# Tuning a minibinder against an NADH:ubiquinone oxidoreductase subunit domain

A lone tryptophan stands out in this binding site, on a helix flanked by loops and strands. The target is a Chloroflexota protein containing an NADH:ubiquinone oxidoreductase 30 kDa subunit domain, and the binder has 73 residues and two helices.

Target sequence: MASTIGALGAAEAVLKPFATAINRPQPERLEVNIHPDNLLAAVRALVDESWGYLSAIVGLDRPAQLAAEGMSQPESAIDVLYLFCSGAAVVTLRITLSYSQAVIPTISGIAPTAMLYEWELREMFGVEVVGLRVTGHLILADDWPAGVYPLRKSFTGFNQPVAGAEGA

Starting binder: NKKKYFKFNKKEKKEFRSELEKLQEIRMELADKLEDDSADENSSEEILELIEDFEEVSEKIFKFLEKKKKENQ

Structure prediction before any mutation:
């Protein structure tokens, strides 16, 4: 556990120049919010320090309707979480993308395993990944309707194709 | 013009999809755990177990893709 705390401290020091927010949700986890423009630099900084490895990329859909009780209604967004691990230490880079600007650069030039995760992210959430050179569907059928993203919360199945497409 | 990134026979396609569905299921579970505000000591351990499961399935998929890449060269 002492080595986990030290590993998280090292990652925080490396990532601090790129962070818009830093959180410790649990003792073994560090979460760093990064603007999309700094994603490549942050990933490169971790890899240059040999801090752990990319374990996963996770998409989270956050449609605006869930925040209507607040002061102003936030724009619908997709969070993209990049999980880097070193032993028990888990570092999350959190990127928040508006639906209107759901664009990230590929990190596959730095972490080659990212390509599979990015392909899935694009297919399931409709996030554009600049520099991702793969085409076609990874999981979905070849005739899957364009603009229909099955892991967005608006997707309720094909019985309501208009509602599913419009809720993106 | 390629319509698919990799060419698979029918058996390979079924196996590949099965592994990708496993990966997606684990990813969805990870997403739930990562966003749980009521997290406790067991939550950290559960997240690490899910990451290990994800890495295991991921490694199998990557090894399979590497094999297919070499066969196409």
């Amino acid at each position: 556990m002492a080595s986990t705390i030290g590993a998280l401290g090292a990652a925080e020091a490396v990532l601090k120049p790129f962070a818009t927010a830093i959180n410790r949700p649990q003792p073994e986890r560090l979460e760093v919010n990064i603007h999309p423009d700094n994603l490549l630099a942050a990933v490169r900084a971790l890899v240059d320090e040999s801090w752990g490895y990319l374990s996963a990329i996770v998409g989270l859909d956050r449609p605006a309707q869930l925040a209507a009780e607040g002061m102003s209604q936030p724009e619908s967004a997709i969070d993209v979480l990049y999980l880097f691990c070193s032993g028990a230490a888990v570092v999350t880079l959190r990127i928040t993308l508006s639906y209107s600007q759901a664009v990230i650069p590929t990190i596959s030039g730095i972490a080659p395993t990212a390509m599979l995760y990015e392909w899935e992210l694009r297919e399931m959430f409709g996030v554009e990944v600049v520099g991702l050179r793969v085409t076609g569907h990874l999981i979905l059928a070849d005739d899957w309707p364009a603009g229909v993203y099955p892991l967005r919360k608006s997707f309720t199945g094909f019985n309501q194709p208009v509602a599913g497409a419009e809720g993106a | 013009n390629k319509k698919k990134y990799f060419k698979f026979n029918k058996k390979e396609k079924k196996e590949f999809r099965s592994e990708l569905e496993k990966l997606q299921e684990i990813r969805m579970e990870l997403a739930d755990k990562l966003e749980d505000d009521s997290a406790d000591e067991n939550s950290s351990e559960e997240i690490l177990e899910l990451i290990e499961d994800f890495e295991e399935v991921s490694e199998k998929i990557f090894k399979f893709l590497e094999k297919k890449k070499k066969e196409n060269q």

All structures and binding effects here come from computation, not measurement. Each mutant is compared with the parent, meaning the best design so far.

## K4I and L20M

With K4I and L20M, the binder is predicted to bind much more strongly. In its N-terminal loop, Lys4 forms a salt bridge with target Asp142; Ile4 instead lies against target Arg133 and Val134, making backbone hydrogen bonds to Arg133 and Thr135. On helix 1, Met20 keeps leucine's contacts with target Leu138 and Ile139 and adds Leu116. Strand-like pairing and extra nonpolar burial could both contribute. This becomes the parent.

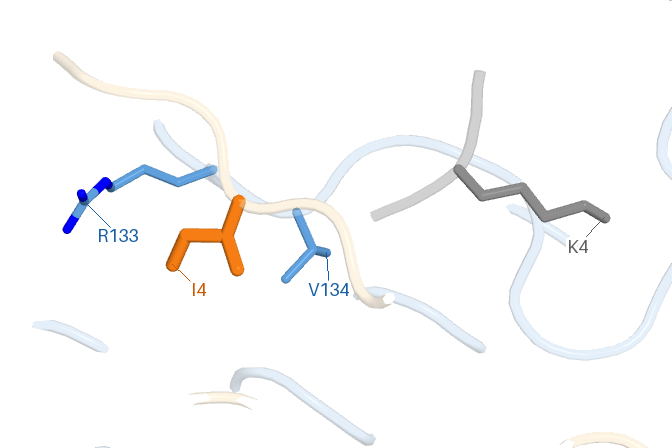
K4I beside target Arg133 and Val134 (blue), with the old side chain (gray) overlaid on the pose of the new one (orange). Here and below, any dashes link polar atoms that lie close in one sampled model; the text counts only contacts that most of the models share.

## Y5R, E35K and I61T

Relative to the parent, Y5R, E35K and I61T weaken the predicted interaction. Binder Glu35 forms salt bridges with target Arg62 and Arg94; lysine loses both and sits near target Lys153, the likeliest cost. Binder position 5 still only grazes target Thr135, and Thr61 still meets target Leu116.

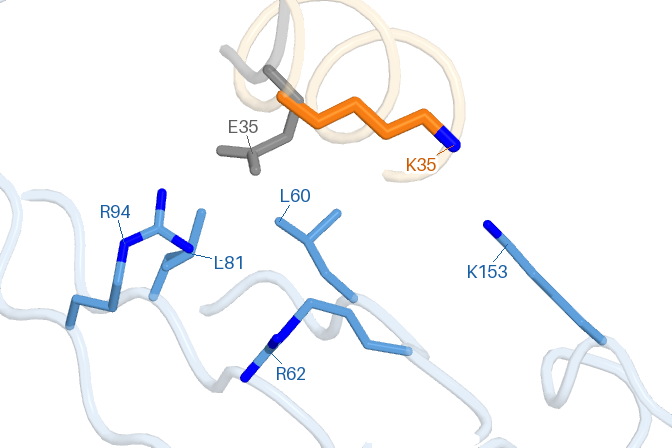
E35K among target Leu60, Arg62, Arg94 and Lys153.

## I4V and R27K

The changes I4V and R27K loosen the binder's modelled grip. Val4 keeps the backbone pairing but drops an additional hydrogen bond to target Thr135. Lys27, like arginine, touches target Val58 and pairs with Glu120. Such similar contacts leave the loss largely unexplained.

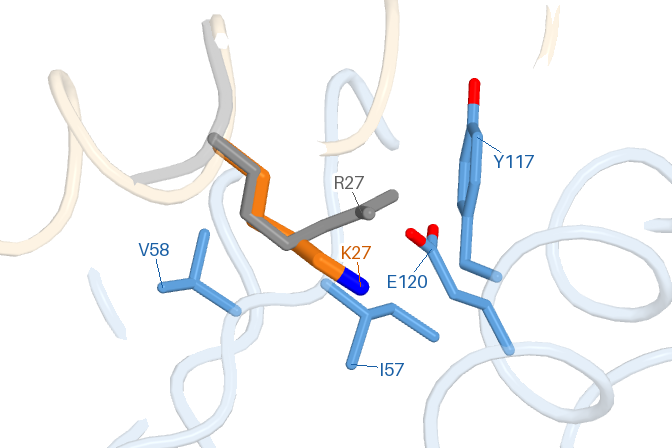
R27K near target Val58, Tyr117 and Glu120.

## L30I, L48K and I51V

The expected effect of L30I, L48K and I51V on affinity is strongly detrimental. Binder Leu30 and Ile51 both cover target Leu83, with Ile51 also reaching Cys85 and Val90; their replacements only skim these strands. Lys48 gives up leucine's contacts with target Ala88 and Val90. The three probably erode one hydrophobic patch together.

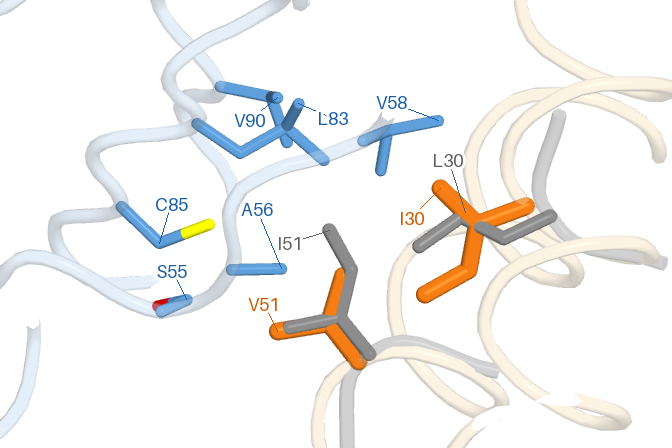
I51V and L30I facing target Val58, Leu83, Cys85 and Val90.

## N1Q and K13R

The N1Q, K13R mutant and the parent are predicted to bind about equally. Gln1 gains contact with target Arg133, and Arg13 forms a salt bridge with target Asp142, which lysine only brushed. Solvent exposure may make these contacts worth little. The parent stays.

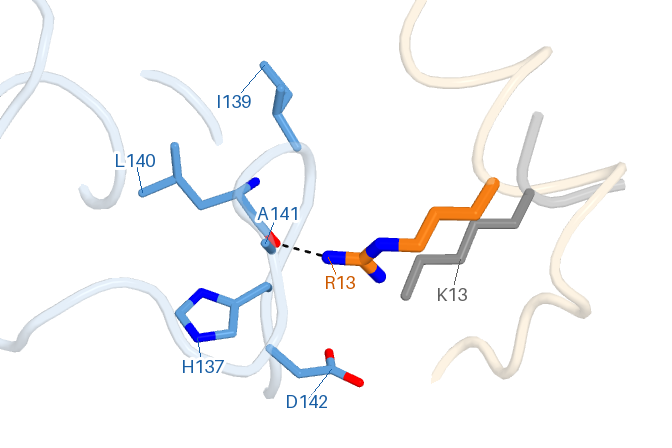
K13R near target His137, Ile139 and Asp142.

## K2H, S44Y and F54H

Given K2H, S44Y and F54H, the binder is expected to bind more strongly. On helix 2, Tyr44 trades serine's hydrogen bond to target Glu28 for one to the Ala88 backbone, while resting against Glu28 and Arg29. His54 retains phenylalanine's contacts with target Ala56 and Tyr117 and adds a hydrogen bond to the Ser55 backbone. His2 keeps the backbone bond to target Arg133. Rings that both pack and hydrogen-bond plausibly explain the gain, and all three changes carry forward.

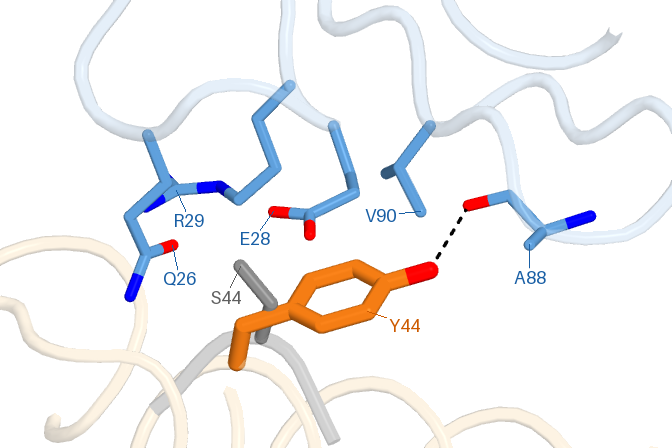
S44Y beside target Glu28, Arg29 and Ala88.

## Y5F, E41Q and L48F

Y5F, E41Q and L48F leave the computed interaction about as strong as the parent's. Gln41 removes a negative charge near target Glu28, Phe48 touches target Gly87 as well as Ala88, and position 5 stays marginal. Hydrogen bonds lost to target Arg133 and Arg29 may offset any benefit. None is kept.

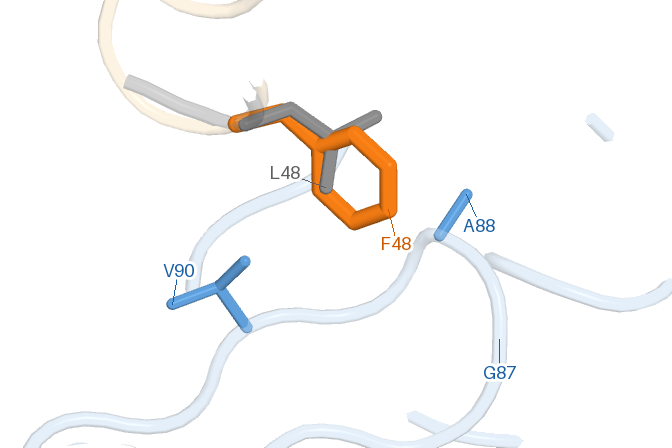
L48F near target Gly87, Ala88 and Val90.

## K3R, L23I and D40S

Introducing K3R, L23I and D40S loosens the predicted grip. In the loop between the helices, Ser40 loses aspartate's backbone hydrogen bond to target Gln26, and binder Leu34 loses its bond to target Arg29, so this region may be less well seated. Arg3 still meets target Thr135, while position 23 remains peripheral.

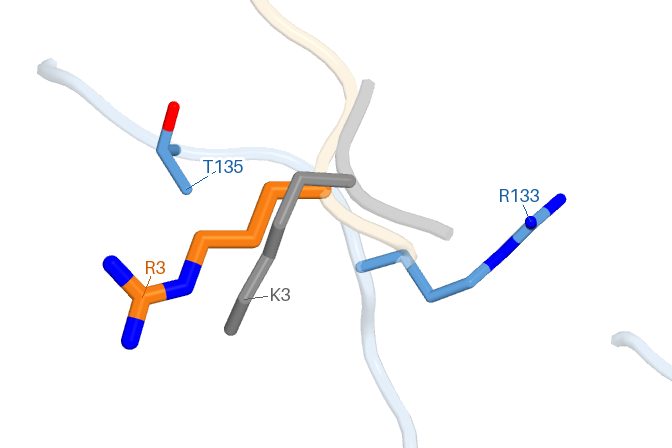
K3R beside target Arg133 and Thr135.

## K3Y, I4M and M20L

Little effect on affinity is expected from K3Y, I4M and M20L, so the parent stays. Tyr3 still touches target Thr135, and Met4 keeps backbone pairing only with target Arg133. Leu20 reaches the same target residues as methionine, including Leu116, suggesting that either side chain can fill this spot.

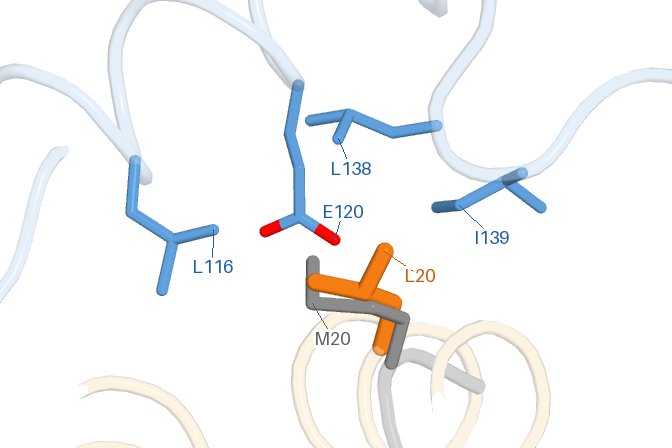
M20L among target Leu116, Glu120, Leu138 and Ile139.

## Y5H, R27E and A31V

Against the parent, the Y5H, R27E, A31V mutant is predicted to bind tighter. His5 hydrogen-bonds to target Thr135, which tyrosine hardly reached. Val31 extends alanine's contact with target Leu60 to Val58. Glu27 still touches Val58 but replaces a salt bridge to target Glu120 with a like-charge pairing. The other two gains may outweigh that repulsion, though no change is isolated. All three enter the parent.

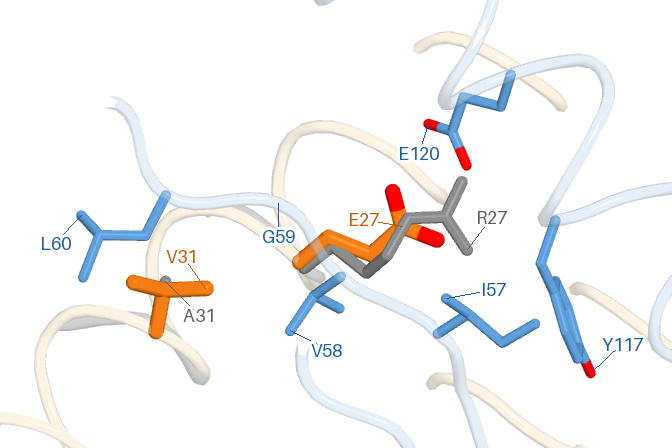
R27E and A31V facing target Val58, Leu60 and Glu120.

## K3Y, F6Y and F16V

With K3Y, F6Y and F16V, the binder is expected to bind about as strongly as before. Each keeps its target partners: Arg133 and Thr135 for Tyr3, Trp119 for Tyr6, and Leu138 for Val16. These positions seem tolerant, and the parent is retained.

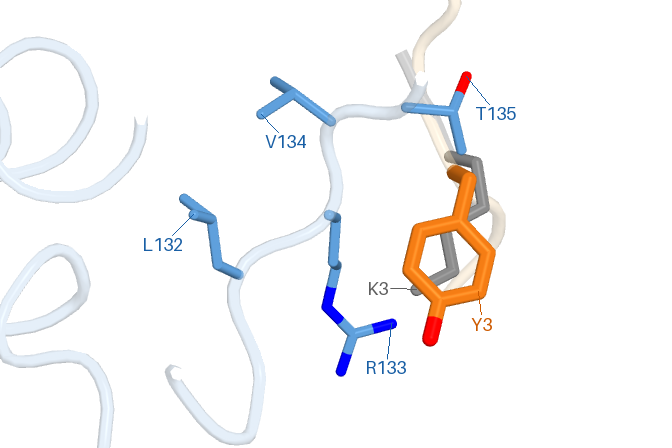
K3Y near target Arg133, Val134 and Thr135.

## H2W, I4T and F62A

Compared with the parent, H2W, I4T and F62A make the modelled interaction weaker. Trp2 gains contact with target Met115 and Val134, but Thr4 loses the backbone pairing and binder His5 loses its hydrogen bond. Ala62 cannot reach target Thr113 and Leu116 as phenylalanine does. Either the displaced loop or the missing ring could be responsible.

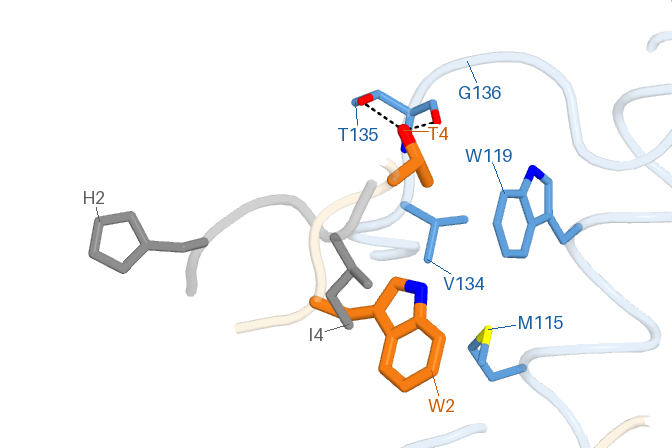
I4T and H2W near target Met115, Val134 and Thr135, with the old binder overlaid on the new pose.

## K13R and A39D

After K13R and A39D, the predicted grip is essentially unchanged. This time Arg13 forms no salt bridge and merely brushes target His137 and Leu138. Asp39 loses alanine's contact with target Gln26, apparently at little cost. Neither carries forward.

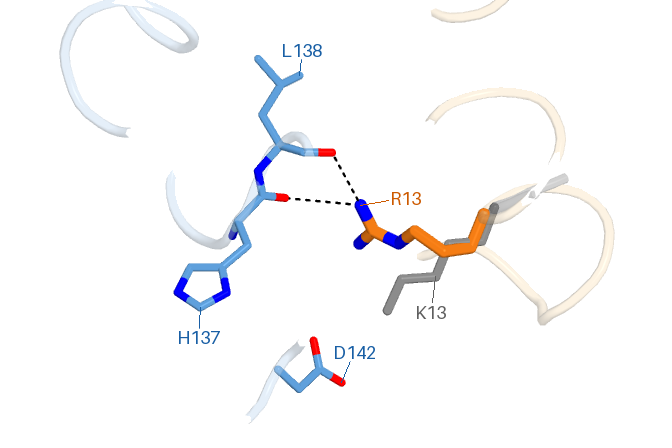
K13R near target His137, Leu138 and Asp142.

## F6Y, E55H and L65F

The computed effect of F6Y, E55H and L65F on affinity is detrimental. Binder Glu55 hydrogen-bonds to target Tyr53 and Ser55, whereas histidine holds neither. That loss probably outweighs Phe65's added packing against target Leu116, Trp119 and Leu138. Tyr6 stays on target Trp119.

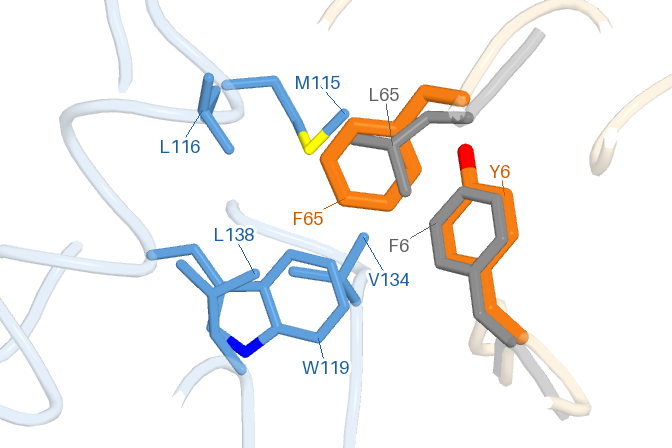
L65F and F6Y around target Leu116, Trp119 and Leu138.

## K3Y and K63A

The K3Y, K63A mutant is predicted to bind much like the parent, which stays. Tyr3 keeps lysine's contacts with target Arg133 and Thr135, although binder Ile4 slips off target Val134. Position 63 has no lasting target contact either way.

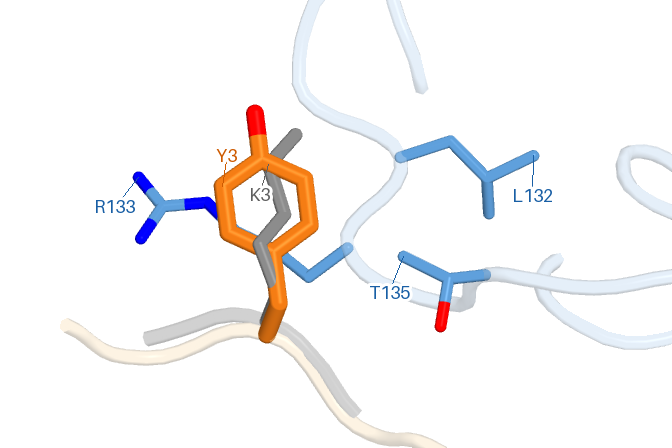
K3Y beside target Leu132, Arg133 and Thr135.

## What this target wants

The best design comes from the Y5H, R27E, A31V mutant and also carries K2H, K4I, L20M, S44Y and F54H. It is predicted to bind far better than the start, with a confidently modelled interface.

Final binder: NHKIHFKFNKKEKKEFRSEMEKLQEIEMELVDKLEDDSADENSYEEILELIEDHEEVSEKIFKFLEKKKKENQ

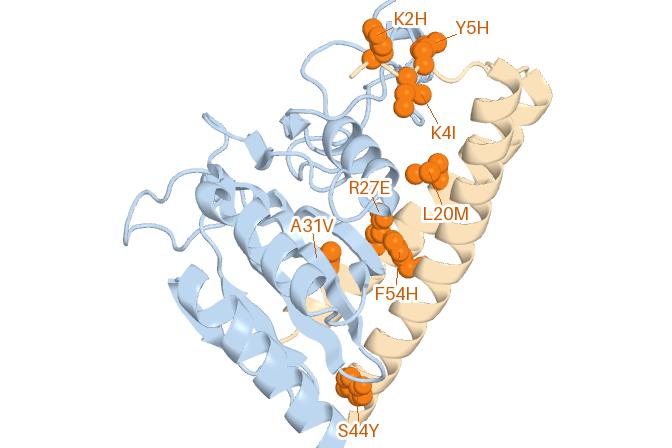
The final complex, with the target pale blue, the binder pale orange and changed side chains as orange spheres.

The predictions favor hydrophobic binder residues across the target's strands: Leu30 and Ile51 over Leu83, and Val31 over Val58 and Leu60. They also favor methionine or leucine at binder position 20 and Phe62 around target Leu116, plus isoleucine or methionine at position 4, pairing backbones with target Arg133.

The preferred polar contacts are binder Glu35 against target Arg62 and Arg94, binder Glu55 against target Tyr53 and Ser55, and hydrogen-bonding rings at binder positions 5, 44 and 54.

Because the changes come in groups, these individual preferences are inferences. They argue against shrinking the hydrophobic anchors, reversing the charge at position 35, or trading established hydrogen bonds for extra bulk at the edge.